# Editing a minibinder against galactoside O-acetyltransferase

The target is bacterial galactoside O-acetyltransferase.

Target sequence: MKPTVLASGIWHMLLGYVHLRRCTRVGRRPRVYGRPAIINRGSIEIGERFLFFSTTVRSELITHPGGRIAIGDRVFLNYGASLSAHEEIRIGNGCQIGSYACLMDNDYHRVEDRNALGESKPIVLEDNVWLGVRVIVLKGVTIGKNAVIGAGSVVTKDVPPNSLAAGAPARVVRTFGAPEEARES

Starting binder: DDDRIVEALRRFREENPGAPRGERDRAAARLARRLKREFGLSANVDQVLAMVGVNDPEVQRYRLRMVREMQ

A model of the two together, with the target as the first chain:
């Protein structure tokens, strides 16, 4: 095995521990590529085997006071993705988050009132949710397990489990039967 | 080539019904290597298992496209 390949794998795991140390808790074997922005003024908890790309464009995980980001196991977060929590963003196990995805649980009010923030409502992605490139998820949305959100979509309402949704605003395009993996693993 | 990949996913499901977890993971790893070799698709074991678990060819095509975009 070439030393460069081995060193790169270990190096990115070491970078995972370094770049994610400001998180409240991080599970085993994270890998980080590039330099993400981590601003933890609340709680950021991450499960095992987190894969976090911040290479081409910096990705960010931001919690405001009282805010919480909870990421499960085996989550992939591509470059340019931004999670910003005033209350809660929860990402289930196995979720795949495309580049430039944007999840914000607050819609921010007009700037002229510097002390007035918009209302916050939790964002929840259940297990095995796949978000395409440049998907935007608005406050208060729950995306059901195994759902797939097409690239460029703006998700303004809940998406049922086992659904394919797309568009701005996103609409359910089709549903499918519960995956065999969900029952038997 | 998407049709051939979808067919490979279907065959995997038919050949591994109720397989023990370890055996299923090993079979998925073999499928992942085959998909890389034959079609240039770089998918990890978890992504392969997620694709084979969905019994819907059109949803499998969407997930397949997303795997390509996540590279």

All structures and binding effects here are model predictions, so experiments might show something different.

## 1. Y62V/R63M/M66Q

These edits lie in binder helix 4, where the old residues have no assignable contacts because the starting design does not dock convincingly. The variant is predicted to bind far more tightly and becomes the parent sequence.

Val62 rests on target Leu164 and Met63 on target Trp130 and Val148, while Gln66 meets target Gly132 and hydrogen-bonds to the Ile149 backbone. Aliphatic side chains probably suit this hydrophobic patch better than tyrosine and arginine, though no single edit can be credited.

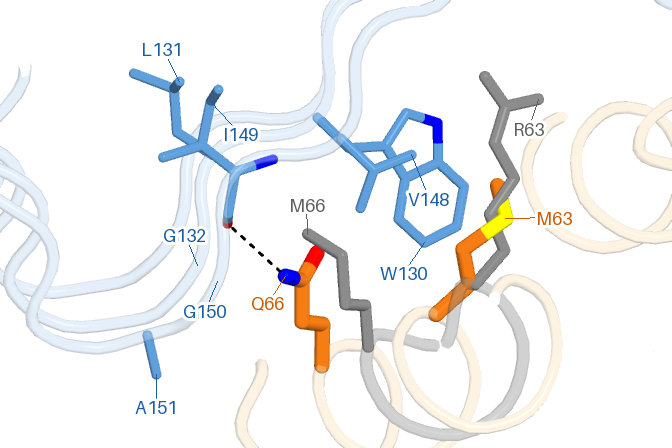
M66Q and R63M near target Trp130, Gly132, Val148 and Ile149, with old side chains gray, new ones orange and target residues blue. Only one of the repeated predictions is pictured each time, with dashes for its possible hydrogen bonds; some don't hold up in repeat predictions, and the text doesn't count them.

## 2. D56R/V62L/Q71H

Binder loop residue Asp56 forms a salt bridge with target Arg174 and touches Phe176; Val62 contacts target Leu164, and Gln71 target Phe53. Predicted affinity is much lower, so the parent sequence stays.

No reliable binding mode emerges. Placing arginine opposite target Arg174 is the obvious suspect, but the other edits may contribute.

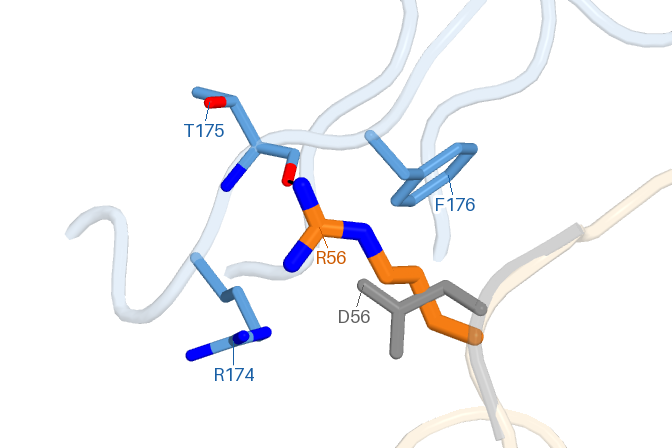
D56R beside target Arg174, Thr175 and Phe176.

## 3. P20V/M51R/M70Y

Pro20, in a binder loop, lies against target Arg183. Met51 in helix 3 grazes target Trp130, and Met70 in helix 4 sits on target Phe76 and Gln96. This combination comes out far behind in the prediction and is dropped.

The binder cannot be placed with confidence. A charge beside the tryptophan or a rigid ring at position 70 might fit poorly.

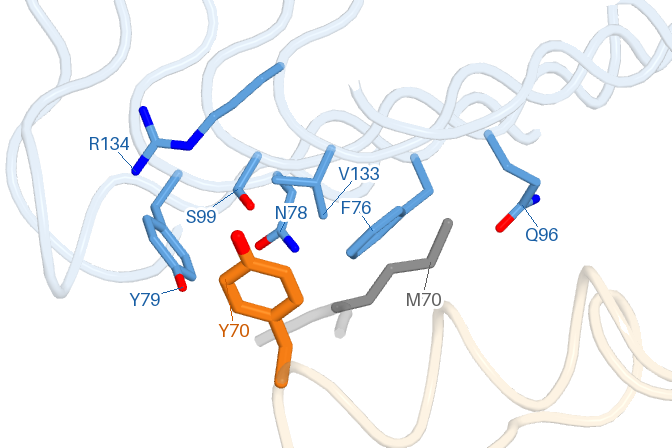
M70Y laid onto the parent's pose, near target Phe76, Asn78, Tyr79 and Gln96.

## 4. R24Q/E58D/V59L

Arg24 in binder helix 2 touches target Ala182. In helix 4, Glu58 leans on target Arg174, and Val59 nestles among target Val148, Leu164, Arg174 and Phe176. The calculation strongly disfavors the variant, and it is discarded.

Docking is again uncertain. Val59 is closely surrounded, so leucine may be too long, although its effect is not isolated.

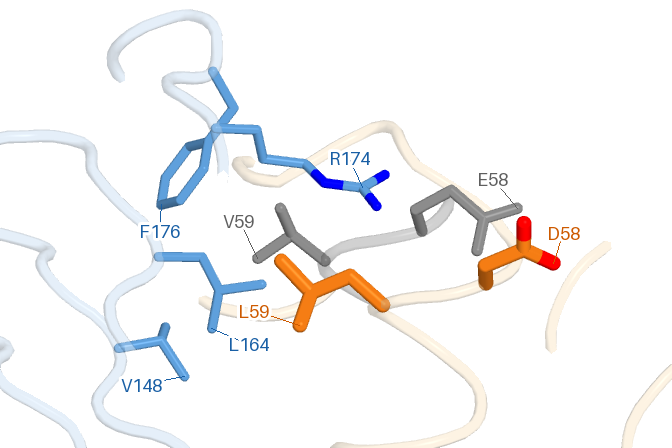
V59L and E58D with target Val148, Leu164, Arg174 and Phe176.

## 5. Q71F

The binder's C-terminal Gln71 rests against target Phe53. With phenylalanine there, the design is inferior by the score and is not kept.

Phe71 finds no lasting partner. Binder Gln66 gains a hydrogen bond to target Trp130, but Glu69 loses target Val133, and Met70 loses target Phe76 and Gln96. The edit seems to loosen the end of helix 4.

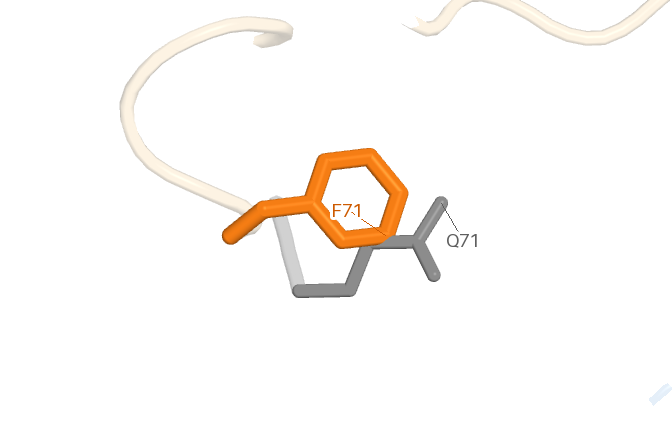
Q71F, with the old binder laid onto the new pose and no target residue close enough to draw.

## 6. M70E

Binder Met70, late in helix 4, contacts target Phe76 and Gln96. Predicted affinity is higher with glutamate, which enters the parent sequence.

Glu70 hydrogen-bonds to target Asn78 and to the side chain and backbone of Ser99, packing against Ser99 and Val133, while its own backbone bonds to target Tyr79. Binder Gln66 gains a hydrogen bond to target Trp130, and Gln47 trades its bond to target Gln96 for contact with Phe76. The carboxylate probably satisfies polar groups that methionine leaves unused.

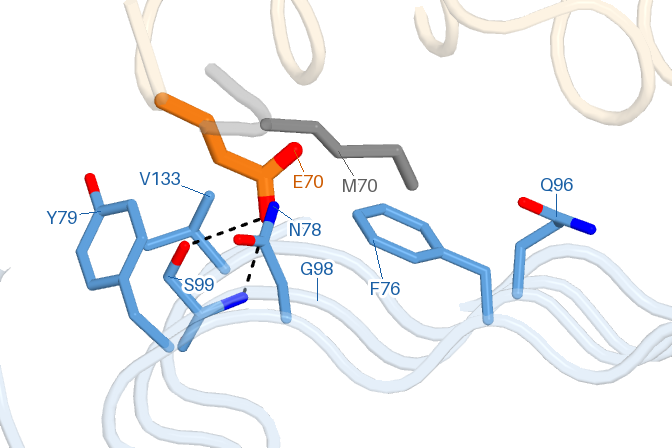
M70E among target Phe76, Asn78, Tyr79, Gln96, Ser99 and Val133.

## 7. P20K

Binder Pro20 now only brushes target Arg183 and Ser185. The prediction is essentially unchanged with lysine, and proline stays.

Lys20 makes no persistent contact, suggesting that this loop side chain contributes little.

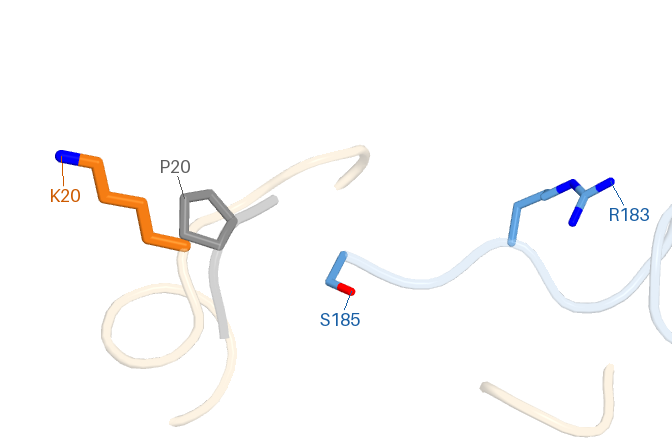
P20K near target Arg183 and Ser185.

## 8. S42D/N44V/G53R

In the binder loop before helix 3, Ser42 has no stable partner and Asn44 skims target Leu51, Phe76 and Gln96. Gly53, in helix 3, just reaches target Pro179. The variant comes out ahead in the prediction and is the new parent sequence.

Asp42 remains unengaged, but Val44 settles against target Leu51, Phe53 and Phe76. Arg53 lies along target Asn128 and Pro179, hydrogen-bonding to Asn146 and the Glu180 backbone. Binder Gln66 also picks up target Gly150 and Ala151. Valine's hydrophobic fit and arginine's polar reach could each explain the gain.

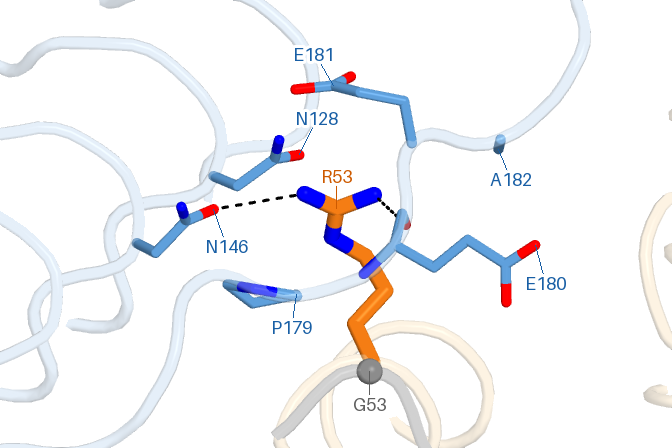
G53R with target Asn128, Asn146, Pro179 and Glu180.

## 9. D25E/D46V/Q66V

Asp25 in binder helix 2 pairs with target Arg49, and Asp46 in helix 3 lightly touches target Arg74 and Gln96. Gln66 hydrogen-bonds to target Trp130 and lies against Gly132, Gly150 and Ala151. The edited binder is predicted to bind far more weakly and is set aside.

There is no trustworthy complex to inspect. Valine cannot reproduce the side-chain hydrogen bond of Gln66, which is one plausible cost.

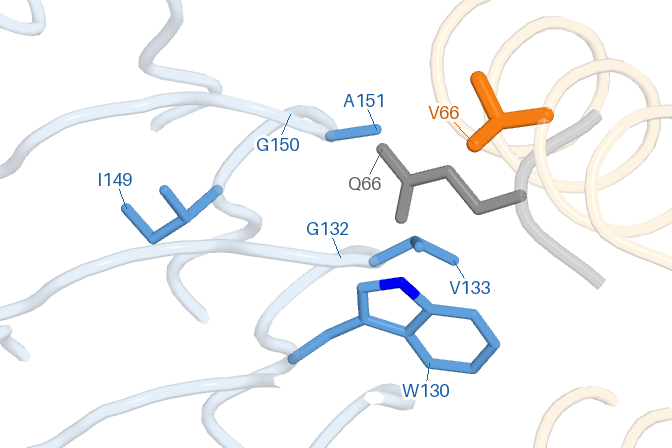
Q66V laid onto the parent's pose, near target Trp130, Gly132, Gly150 and Ala151.

## 10. V54I/M63F/Q66M

Binder loop residue Val54 touches target Phe176, Met63 covers target Trp130 and Val148, and Gln66 bonds to that same tryptophan. By the score this variant is far inferior, leaving the parent sequence in place.

The model finds no convincing arrangement. Added bulk at positions 54 and 63 may crowd the interface, while methionine removes the amide at 66.

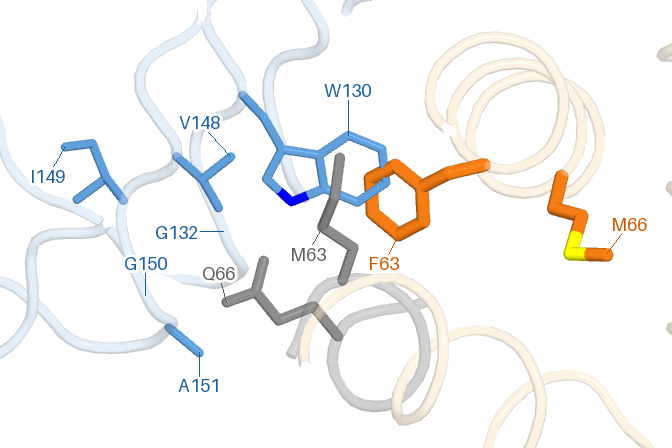
Q66M and M63F laid onto the parent's pose, beside target Trp130, Gly132 and Val148.

## 11. V44L/Q47V/V62M

Binder Val44 sits on target Leu51, Phe53 and Phe76, Gln47 in helix 3 spans target Phe76 and Trp130, and Val62 meets target Leu164. The edits give much lower predicted affinity and are not carried forward.

Leu44 loses target Phe53 and Val47 loses target Phe76, although Met62 adds target Gly150. Binder Gln66 leaves target Gly150 and Ala151, and the salt bridge from Asp25 to target Arg49 breaks. Side-chain shape appears to matter beyond hydrophobicity, with Met62 perhaps displacing Gln66.

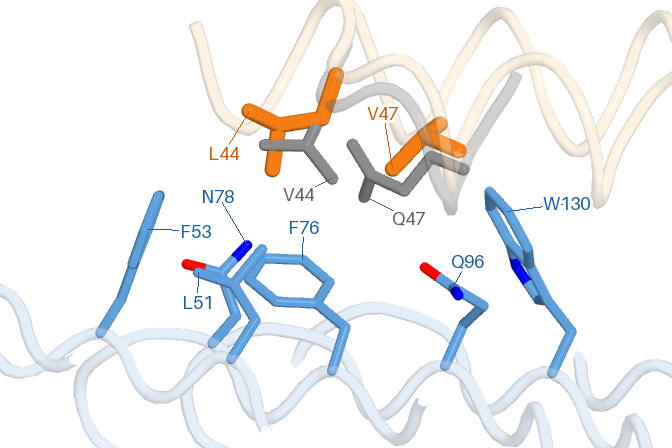
V44L and Q47V against target Leu51, Phe53, Phe76 and Trp130.

## 12. R21Q/V54W/M63L

Arg21 in binder helix 2 forms a salt bridge with target Glu184, while sitting close to the like charges of Arg49 and Arg74. Val54 contacts target Phe176, and Met63 target Trp130 and Val148. The variant falls far behind in the prediction and is dropped.

Gln21 loses the salt bridge and bonds to the backbone of target Ser185. Trp54 spreads over a patch including target Asn128, Trp130, Asn146 and Pro179, and Leu63 keeps methionine's partners. Binder Arg53 gains hydrogen bonds but leaves target Pro179, and Gly18 loses its backbone bond to target Arg183. These mixed changes do not clearly explain so large a decline.

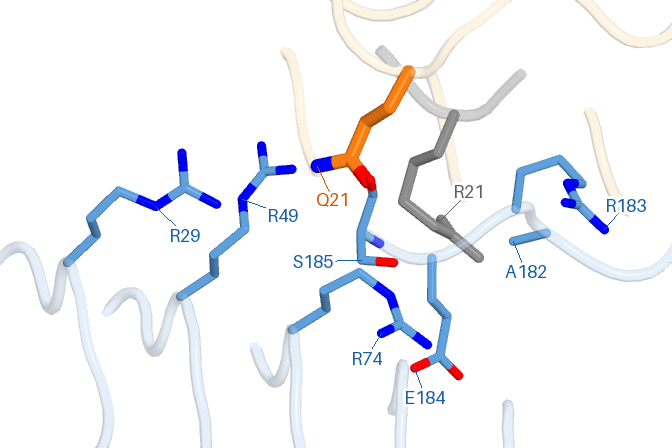
R21Q near target Arg49, Arg74, Glu184 and Ser185.

## 13. E69K

Glu69 in binder helix 4 leans on target Val133. Reversing its charge leaves predicted affinity about level, so glutamate is retained.

Lys69 touches target Ala151 instead, and binder Gln66 gains a hydrogen bond to the target Gly132 backbone. Charge at position 69 seems unimportant.

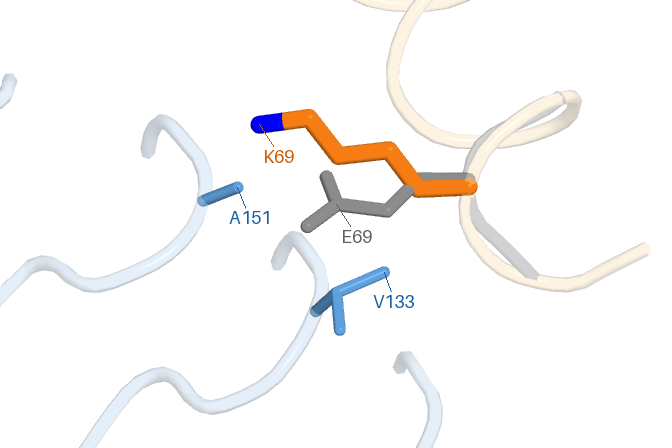
E69K with target Val133 and Ala151.

## 14. P20G/R53M/E70L

Binder Pro20 grazes the target's C-terminal tail. Arg53 hydrogen-bonds to target Asn146 and Glu180, and Glu70 to target Asn78, Tyr79 and Ser99. This set is heavily disfavored by the calculation, and the parent sequence stands.

Gly20 stays peripheral, and Met53 lies on target Pro179 and Glu181. Leu70 keeps the backbone bond to target Tyr79 and also touches Tyr100 and Val133. The side-chain hydrogen bonds at 53 and 70 are gone, and nonpolar packing apparently cannot replace them.

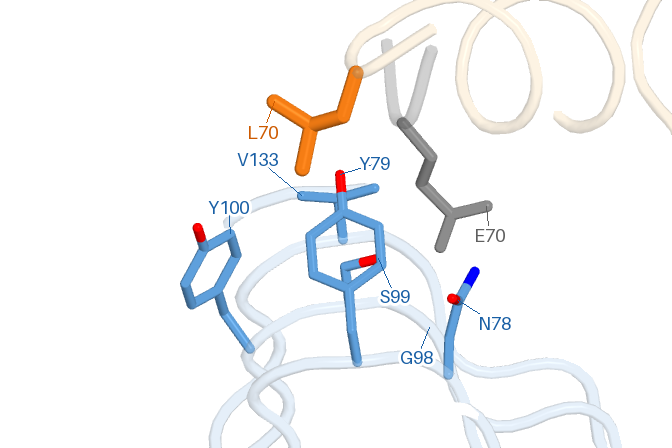
E70L among target Asn78, Tyr79, Ser99, Tyr100 and Val133.

## 15. R53G/Q66M/E70M

The hydrogen-bond partners of binder Arg53, Gln66 and Glu70 include target Asn146, Trp130 and Ser99, respectively. Predicted binding is far weaker after these edits, and none is kept.

The binder has no dependable placement. Since an earlier parent sequence docks with Gly53 and Met70, suspicion falls on Q66M, though the losses may be cumulative.

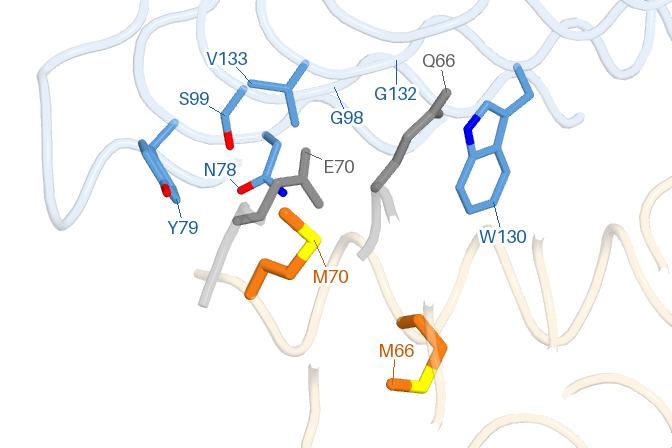
E70M and Q66M laid onto the parent's pose, near target Asn78, Ser99, Trp130 and Gly132.

## 16. M63V/Q66N/E70M

Along binder helix 4, Met63 and Gln66 engage target Trp130, while Glu70 bonds to target Asn78 and Ser99. The result is greatly inferior by the score and is discarded.

Val63 still touches target Trp130 and Val148, but Asn66 makes only glancing contacts, and Met70 lies on target Phe76 and Gly98 without hydrogen bonds. Binder Val44 and Val54 also lose their aromatic partners. Asparagine may be too short to stand in for glutamine, compounding the loss of Glu70.

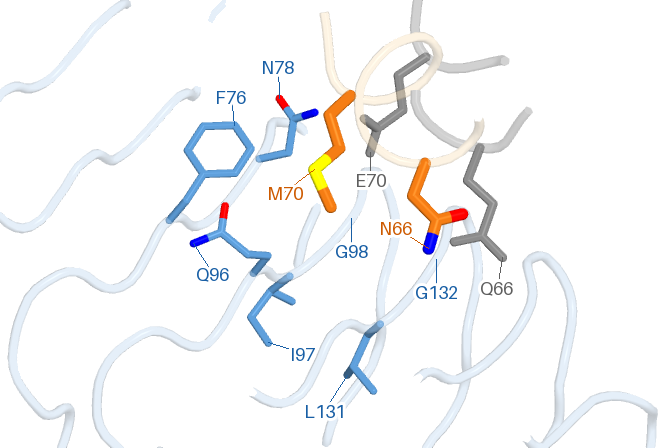
E70M and Q66N with target Phe76, Gly98, Leu131 and Gly132.

## 17. R53Y

Binder Arg53 extends from helix 3 to target Asn128, Asn146, Pro179 and Glu180. With tyrosine, predicted affinity is far lower, so arginine remains.

The binder shifts, putting Tyr53 against target Gly150, Leu164, Ala166 and Val173, with a backbone-to-backbone hydrogen bond to Ala151. Binder Gly18 loses target Arg183, and Arg21 loses target Arg74. This single edit suggests that arginine helps hold an orientation that a bulky ring cannot fit.

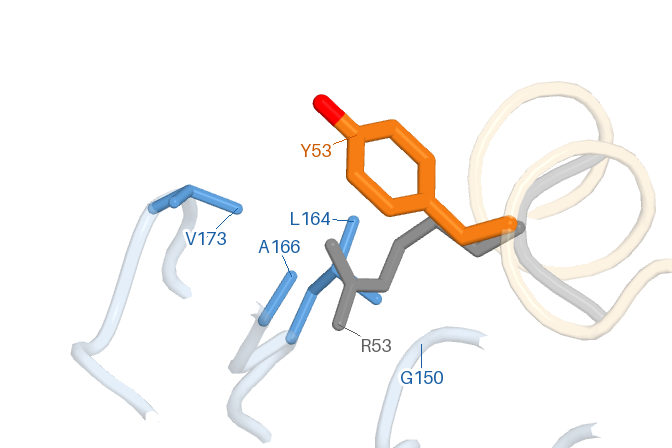
R53Y, with the old binder laid onto the new pose, near target Gly150, Leu164, Ala166 and Val173.

## 18. G22H

Gly22 in binder helix 2 has only marginal contact with target Ser185. The calculation hardly distinguishes the variant from the parent sequence, which is kept.

His22 likewise just skims target Ser185, so the added side chain probably lies outside the working interface.

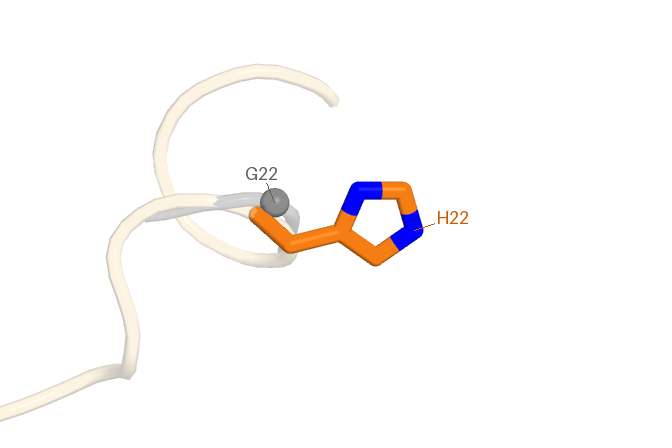
G22H, with no target residue close enough to draw.

## The resulting design and what the target wants

The best design is variant 8, which carries S42D/N44V/G53R/Y62V/R63M/M66Q/M70E. It has a confidently modelled interface and is predicted to bind far more tightly than the start.

Final binder: DDDRIVEALRRFREENPGAPRGERDRAAARLARRLKREFGLDAVVDQVLAMVRVNDPEVQRVMLRQVREEQ

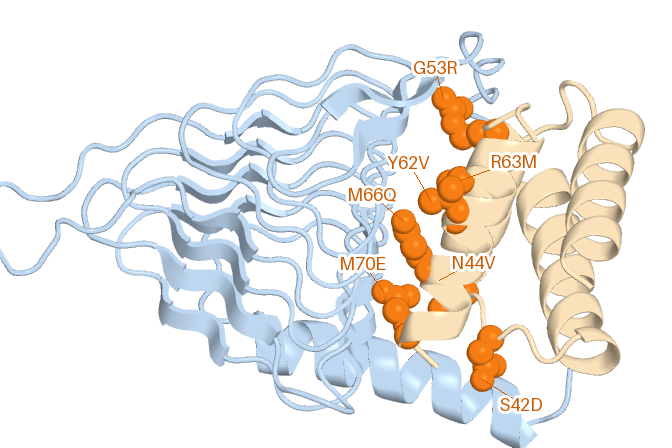
The whole final complex, with the target pale blue, the binder pale orange and side chains that differ from the start as orange spheres.

The predictions favor modestly sized aliphatic side chains on the target's hydrophobic surface. Binder Val54, Val59, Val62 and Met63 cover target Trp130, Val148, Leu164 and Phe176, while binder Val44 fits target Leu51, Phe53 and Phe76. Around this core they favor long hydrogen-bonding side chains: Gln66 toward target Trp130, Glu70 toward target Asn78 and Ser99, and Arg53 toward target Asn146 and Glu180. Binder Arg21, Asp25 and Asp56 add modelled salt bridges to target Glu184, Arg49 and Arg174, respectively.

Single edits support glutamate over methionine at binder position 70, arginine over tyrosine at 53 and glutamine over phenylalanine at 71, and suggest some freedom at 20, 22 and 69. The other preferences rest on combined edits and are less certain. Within that limit, the predictions argue against enlarging the core valines, reversing the charge at 56, shortening Gln66, or putting nonpolar side chains at 53, 66 and 70.